# Shaping a two-helix minibinder against a C-type lectin domain

A phenylalanine on one of the target's helices offers a broad, nonpolar ring in the middle of a site otherwise rich in polar side chains. The target is a C-type lectin domain-containing protein from Anabantiformes, and the binder is a 64-residue minibinder with two helices.

Target sequence: MASGLHFIVVLCLTSGLWFGADANCIIRHAHPSWPQFGGKSFQFFNNPLTWSEAERFCISVGGHLAALESPATYHFIRQVIFRATNANPTTWVGGTDGPNEGAWLWIGGPRFAFINWGPGEPNGGRAENCIEINLRGLDYVNDADCNLRRPFVCVRRHH

Starting binder: SYAAFNEAFTAYLRQYFANLDRQEERRRRGEGGENAEADAAMEREFRERLRIYLDVTERHRASQ

A model of the two together, with the target as the first chain:
Amino acid sequence: MASGLHFIVVLCLTSGLWFGADANCIIRHAHPSWPQFGGKSFQFFNNPLTWSEAERFCISVGGHLAALESPATYHFIRQVIFRATNANPTTWVGGTDGPNEGAWLWIGGPRFAFINWGPGEPNGGRAENCIEINLRGLDYVNDADCNLRRPFVCVRRHH
Amino acid sequence: SYAAFNEAFTAYLRQYFANLDRQEERRRRGEGGENAEADAAMEREFRERLRIYLDVTERHRASQ
């Protein structure tokens, strides 16, 4: 184990000697910063997973699927997705009413007080218990089948 | 290619979740401690692959 970390450090130092100003060589073991907004950080993962798998992943990295807590947060999340993909792929966020149909919640705990549902949404009833954004590439929030595989956005609190 | 790299990580995540399910099942049966070293190794691999994934993905984005 120690040799693996020492190897990484040695290679970075050697490369730095030959290239002069490789700031990225100085120990890449620091955690990458997620884009920050409103005291939280948001990271897009372009890896199609079911809603439950996506939430488990977000938990595994110290967070939850992102909540659309305000219009500003929602638009920041859409910017994060766009910067990562140059597109507006349909994307999971942390909304669900699976425990009680019609009673929507954000899985990470924020109160479910605001949402910009698309026209006629939510419309899926018991079959569509999870919230996605960018439906059809648009500024469109929709309830969808949680078993669909979508890329997703995690949120976590900074320490 | 980046597309192939991205699909490989997606496949790895599904395997990782399957392993988490097996860990939870062992825990429910009272057998959680029996695989502690293997579980720890799996978590270290997850963190390392995640670190690489984030770095590669950011470099790919910056090159677009």

That ring is target Phe57, and the binder surrounds it with Phe9, Leu13 and Phe17 from helix 1, and Phe46 and Leu50 from helix 2. Elsewhere, binder Asn6, Thr10 and Tyr53 hydrogen-bond to target Asn47, and binder Asp21 forms a salt bridge with target Arg56.

All structures and outcomes here come from comparing computed models, and none is measured. Each design makes one substitution in the running best, which is initially the starting binder.

## Design 1: Leu54 to Phe

Binder Leu54, on helix 2, rests against target Pro32, Gln43 and Phe45. Carrying Phe54, the binder is probably a weaker binder than the running best. The model cannot place it reliably on the target, so the contacts offer no explanation. Leu54 stays.

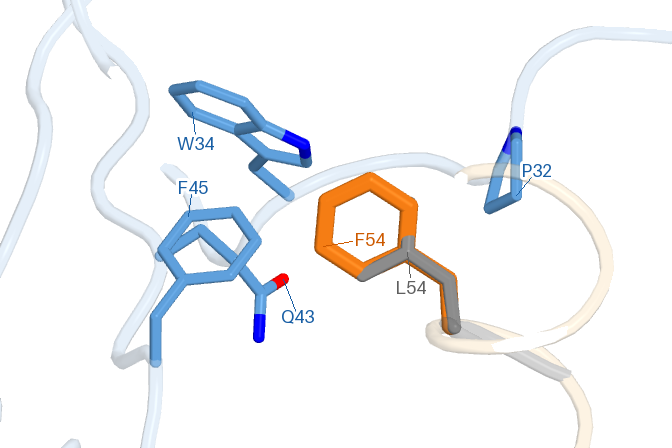
Leu54 to Phe, overlaid on the earlier pose near target Pro32, Trp34, Gln43 and Phe45, with the old side chain gray, the new one orange and target residues blue. The close-ups each come from a single predicted structure, whose polar contacts are dashed; the text follows the consensus of the predictions, so the two can differ.

## Design 2: Leu20 to Lys

Binder Leu20, on helix 1, only grazes target Arg56. The Lys20 variant is predicted to engage the target less strongly than the running best does. Its placement is uncertain, but a positive charge this close to Arg56 may be repelled. The substitution is dropped.

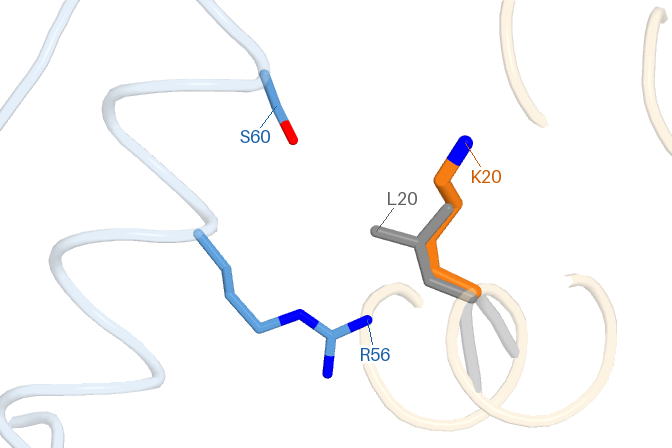
Leu20 to Lys, overlaid on the earlier pose beside target Arg56 and Ser60.

## Design 3: Leu54 to Tyr

Binder Leu54 still lies against target Pro32, Gln43 and Phe45. Once it becomes Tyr, the predicted interaction is strengthened. Tyr54 keeps contact with Pro32 and Phe45 and adds a hydrogen bond to target Trp34, although binder Arg14 loses its hold on the target's Pro48 backbone and Arg149. Since Phe offers the same ring and fares worse than Leu, the hydroxyl is the likely source of the gain. This design becomes the running best.

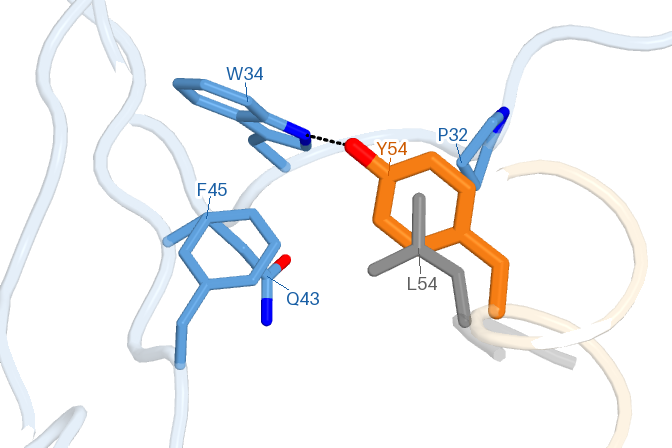
Leu54 to Tyr, with target Pro32, Trp34, Gln43 and Phe45.

## Design 4: Arg14 to Tyr

In the running best, binder Arg14 on helix 1 forms a salt bridge with target Glu53, while lying near the like charge of target Arg149. Carrying Tyr14, the binder is probably a far weaker binder. No dependable bound arrangement emerges. Losing the salt bridge plausibly costs more than relieving the repulsion gains, and Arg14 is retained.

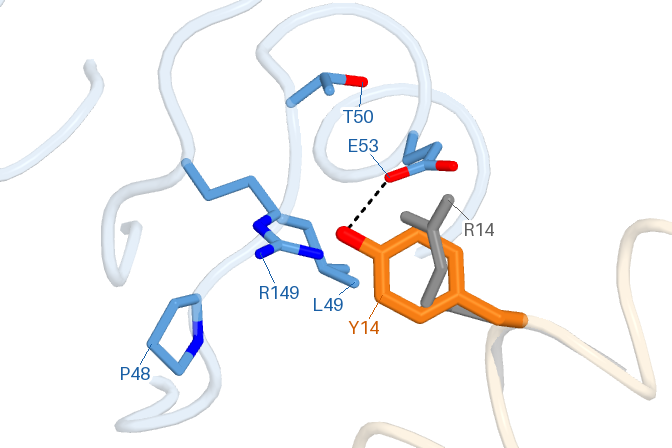
Arg14 to Tyr, with target Pro48, Leu49, Thr50, Glu53 and Arg149.

## Design 5: Arg47 to Tyr

Binder Arg47, on helix 2, donates a hydrogen bond to the backbone of target Ser60. The Tyr47 variant is expected to engage the target far less strongly than the running best does. The model finds no convincing way to dock it. A rigid ring may fit poorly where a flexible, charged chain lay, and the lost bond alone need not be the cause. Arg47 stays.

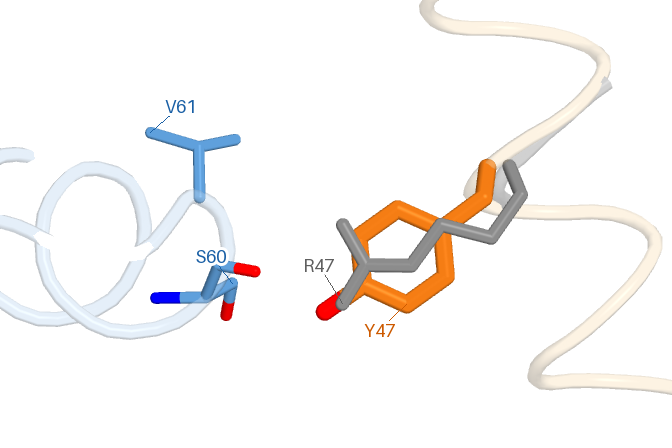
Arg47 to Tyr, overlaid on the earlier pose near target Ser60 and Val61.

## Design 6: Asn6 to Gln

Binder Asn6, early in helix 1, hydrogen-bonds to target Asn47 and to the backbone of target Asn46. Once Gln replaces it, the predicted interaction is severely undermined, and the binder's position becomes uncertain. Gln carries the same amide one carbon farther out, which suggests that these bonds depend on precise reach. The substitution is discarded.

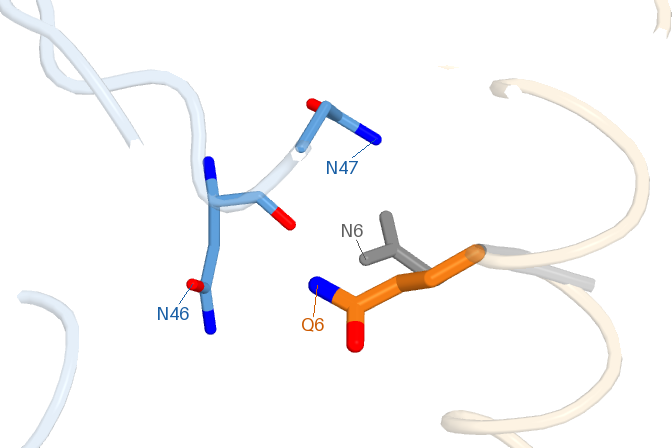
Asn6 to Gln, overlaid on the earlier pose beside target Asn46 and Asn47.

## Design 7: Leu13 to Ile

Binder Leu13, on helix 1, leans on target Phe57. Carrying Ile13, the binder is probably a far stronger binder than the running best. Ile13 touches target Leu49 as well as Phe57. Elsewhere, binder Tyr53 gains a hydrogen bond to the target's Asn46 backbone and binder Tyr54 reaches target Gln43, while binder Leu50 leaves Phe57.

Ile branches closer to the backbone than Leu, and that shape may fill this nonpolar patch better and let both helices settle. This design becomes the running best.

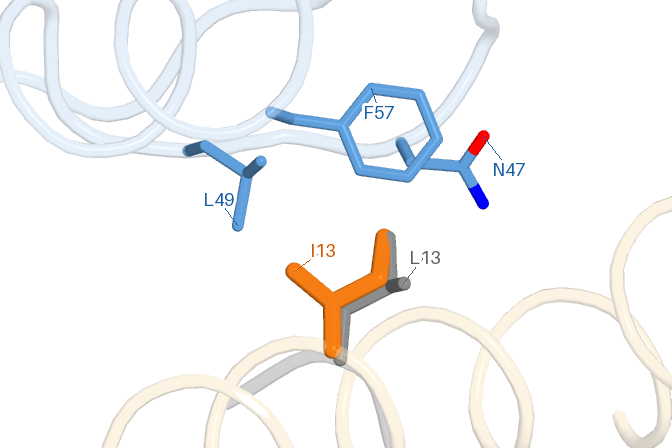
Leu13 to Ile, with target Asn47, Leu49 and Phe57.

## Design 8: Ser1 to Pro

Ser1, at the binder's amino terminus, has no lasting contact with the target. The Pro1 variant is predicted to engage the target about as strongly as the running best does. Pro1 also stays clear of the target, which probably explains the tolerance, and the bond from binder Tyr53 to the target's Asn46 backbone disappears without evident cost. Ser1 is kept.

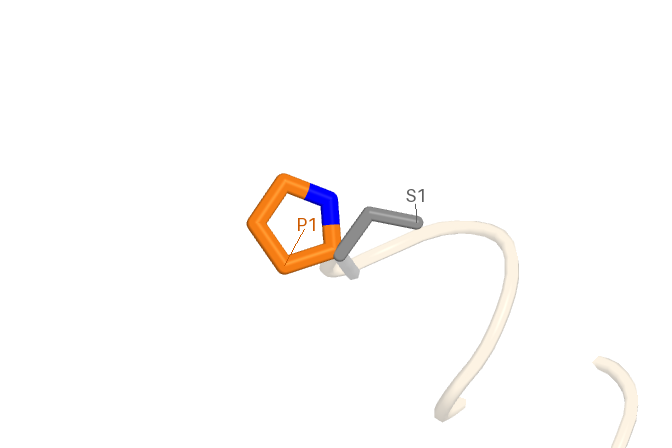
Ser1 to Pro, with no target residue near enough to draw.

## Design 9: Arg51 to Lys

Binder Arg51, on helix 2, makes no persistent contact with the target. Once it becomes Lys, the modelled interaction is essentially preserved. Lys51 touches target His29, while binder Arg47 loses its bond to the target's Ser60 backbone. These changes may cancel, or both may matter little. The running best is unchanged.

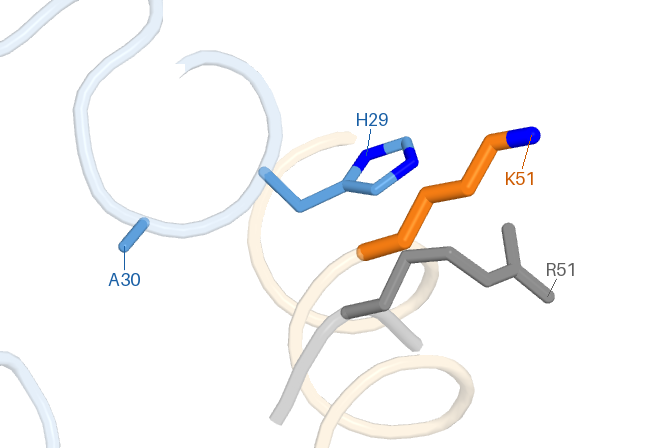
Arg51 to Lys, with target His29 and Ala30.

## Design 10: Glu45 to Lys

Binder Glu45, on helix 2, has no regular partner on the target. Carrying Lys45, the binder is probably a weaker binder than the running best. Lys45 finds no partner either. Binder Tyr53 loses its bond to the target's Asn46 backbone, but the same loss is harmless in design 8, so the contacts do not explain the result. The charge reversal might disturb the binder's own electrostatics. Glu45 stays.

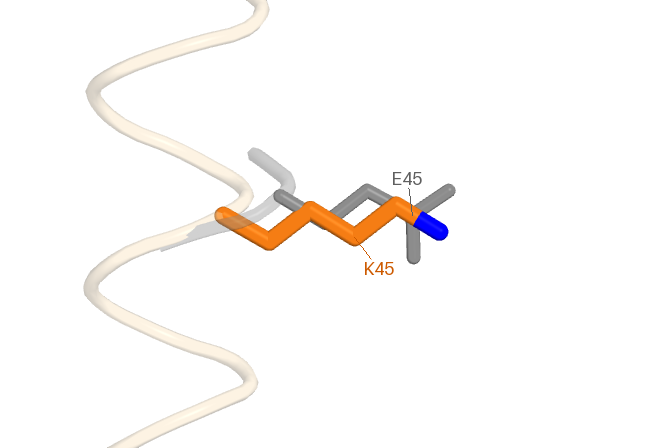
Glu45 to Lys, with no target residue within drawing range.

## Design 11: Tyr54 to His

Binder Tyr54 sits against target Pro32, Gln43 and Phe45 and hydrogen-bonds to target Trp34. The His54 variant is expected to engage the target far less strongly than the running best does. His54 holds no lasting contact, the binder moves on the target, and binder Arg47 loses its bond to target Ser60. The smaller, more polar ring probably cannot both cover the patch and reach Trp34. Tyr54 is retained.

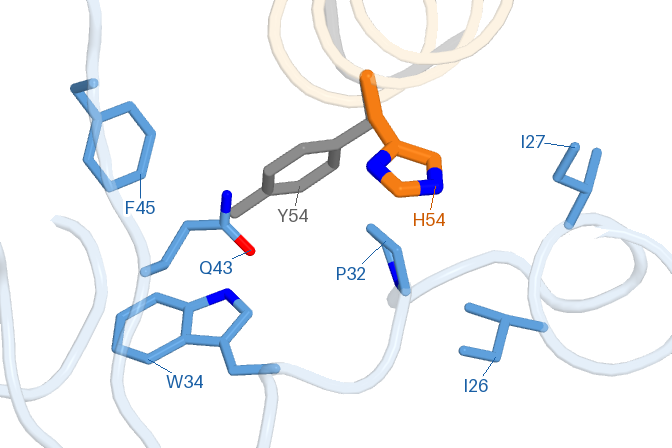
Tyr54 to His, with target Ile26, Ile27, Pro32, Trp34, Gln43 and Phe45.

## Design 12: Tyr54 to Phe

This substitution removes only the hydroxyl from binder Tyr54, which bonds to target Trp34 and lies against target Pro32, Gln43 and Phe45. Once it is made, the predicted interaction is greatly undermined. Phe54 still meets Gln43 and Phe45, but loses both Pro32 and the bond to Trp34. Together with designs 1 and 3, this suggests that the hydroxyl anchors the ring in place. Tyr54 stays.

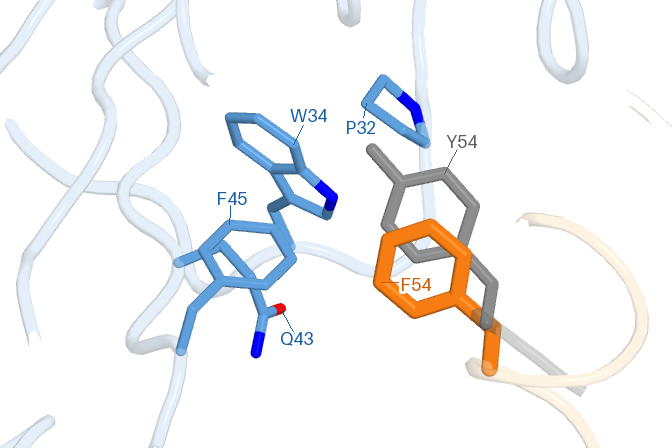
Tyr54 to Phe, with target Pro32, Trp34, Gln43 and Phe45.

## Design 13: Arg51 to Trp

Binder Arg51 remains without a consistent target contact. Carrying Trp51, the binder is probably about as strong a binder as the running best. Trp51 rests on target His31, and binder Arg47 again loses its bond to target Ser60. With side chains as different as Lys and Trp tolerated, position 51 appears peripheral. The substitution is not carried forward.

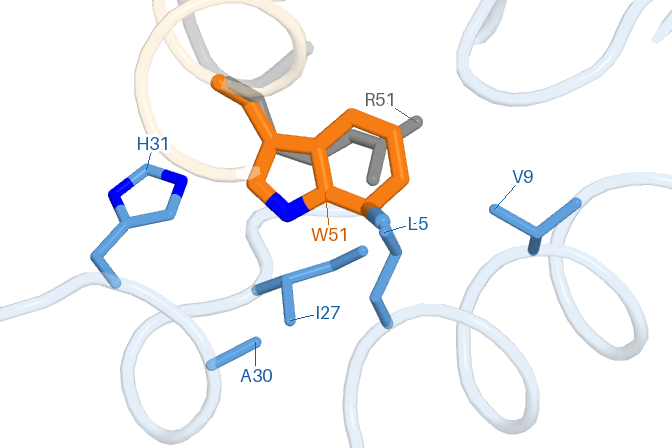
Arg51 to Trp, with the old binder overlaid on the new pose near target Ile27, Ala30 and His31.

## Design 14: Phe46 to Tyr

Binder Phe46, on helix 2, nestles against target Phe57, Ser60 and Val61. The Tyr46 variant is predicted to engage the target far less strongly than the running best does. It cannot be placed with any certainty. The added hydroxyl may crowd a snug, largely nonpolar contact or be buried without a partner. Phe46 is kept.

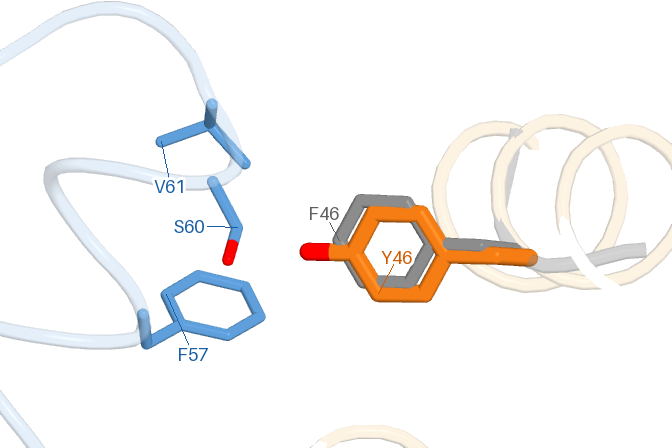
Phe46 to Tyr, overlaid on the earlier pose at target Phe57, Ser60 and Val61.

## Design 15: Phe46 to Asn

Here a small amide replaces the ring of binder Phe46, which covers target Phe57, Ser60 and Val61. Once the substitution is made, the predicted interaction is severely undermined, and no reliable complex forms in the model. Asn is probably too short and too polar for this surface. Phe46 stays.

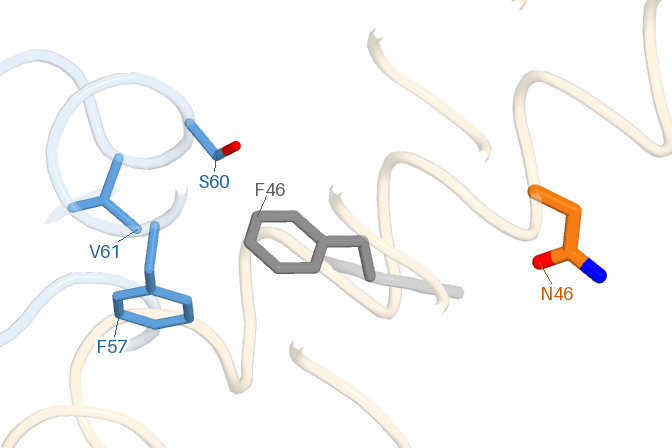
Phe46 to Asn, overlaid on the earlier pose at target Phe57, Ser60 and Val61.

## Design 16: Phe46 to Leu

Leu keeps position 46 nonpolar but removes the ring that meets target Phe57, Ser60 and Val61. Carrying Leu46, the binder is probably a far weaker binder than the running best. Leu46 makes no sustained contact, the binder is displaced, and binder Phe17 leaves target Glu53. Hydrophobicity alone seems insufficient, and the three replacements together point to a need for the size and flat shape of Phe. The substitution is dropped.

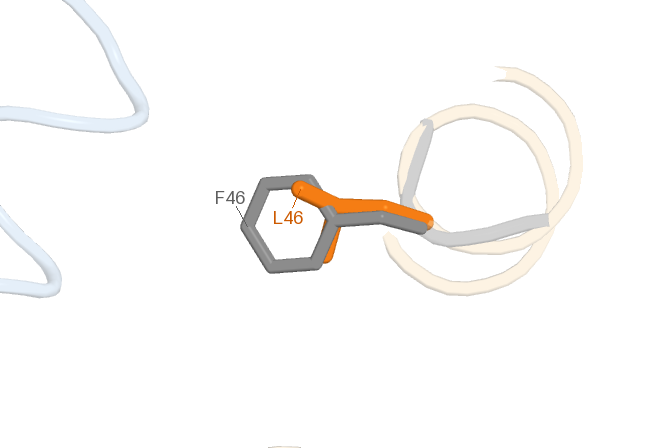
Phe46 to Leu, with the old binder overlaid on the new pose and no target residue close enough to draw.

## What this target wants from a binder

The overall best is design 7, which carries Leu54 to Tyr and Leu13 to Ile. It is predicted to bind far more strongly than the starting binder, and its interface is modelled with confidence.

Final binder: SYAAFNEAFTAYIRQYFANLDRQEERRRRGEGGENAEADAAMEREFRERLRIYYDVTERHRASQ

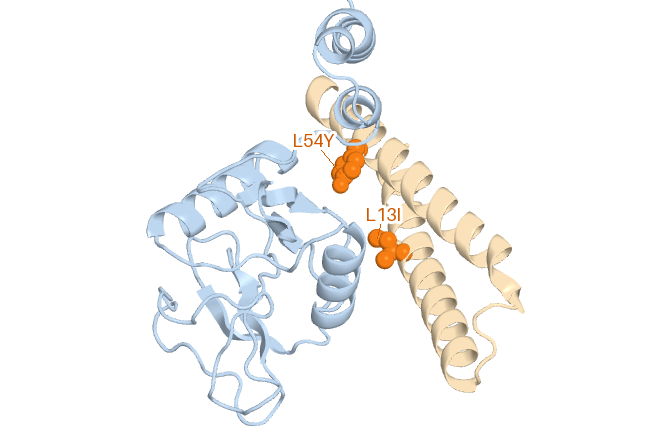
The final complex, with the target pale blue, the binder pale orange and the substituted side chains, Ile13 and Tyr54, as orange spheres.

The predictions favor a closely fitted nonpolar cluster around target Phe57. Binder position 46 calls for Phe, and position 13 does better with Ile, which also reaches target Leu49. Binder Phe9 and Phe17 complete the cluster, though neither is varied here. At position 54, the preference is for Tyr, whose ring lies against target Pro32, Gln43 and Phe45 while its hydroxyl reaches Trp34.

Around this core, the models favor the short amide of binder Asn6 at target Asn46 and Asn47, binder Arg14 opposite target Glu53, and binder Arg47 near target Ser60, even though that last hydrogen bond appears dispensable. Binder Thr10, Asp21, Tyr53 and Arg61 also contact the target, but their preferences are untested. Positions 1 and 51 accept the substitutions tried, without gain.

The predictions argue against Tyr, Asn or Leu at binder position 46, Phe or His at 54, Gln at 6, Tyr at 14 or 47, and Lys at 20 or 45. At the key positions, they reward exact shape and reach: a single hydroxyl, an extra carbon or a moved branch makes a large difference to computed binding.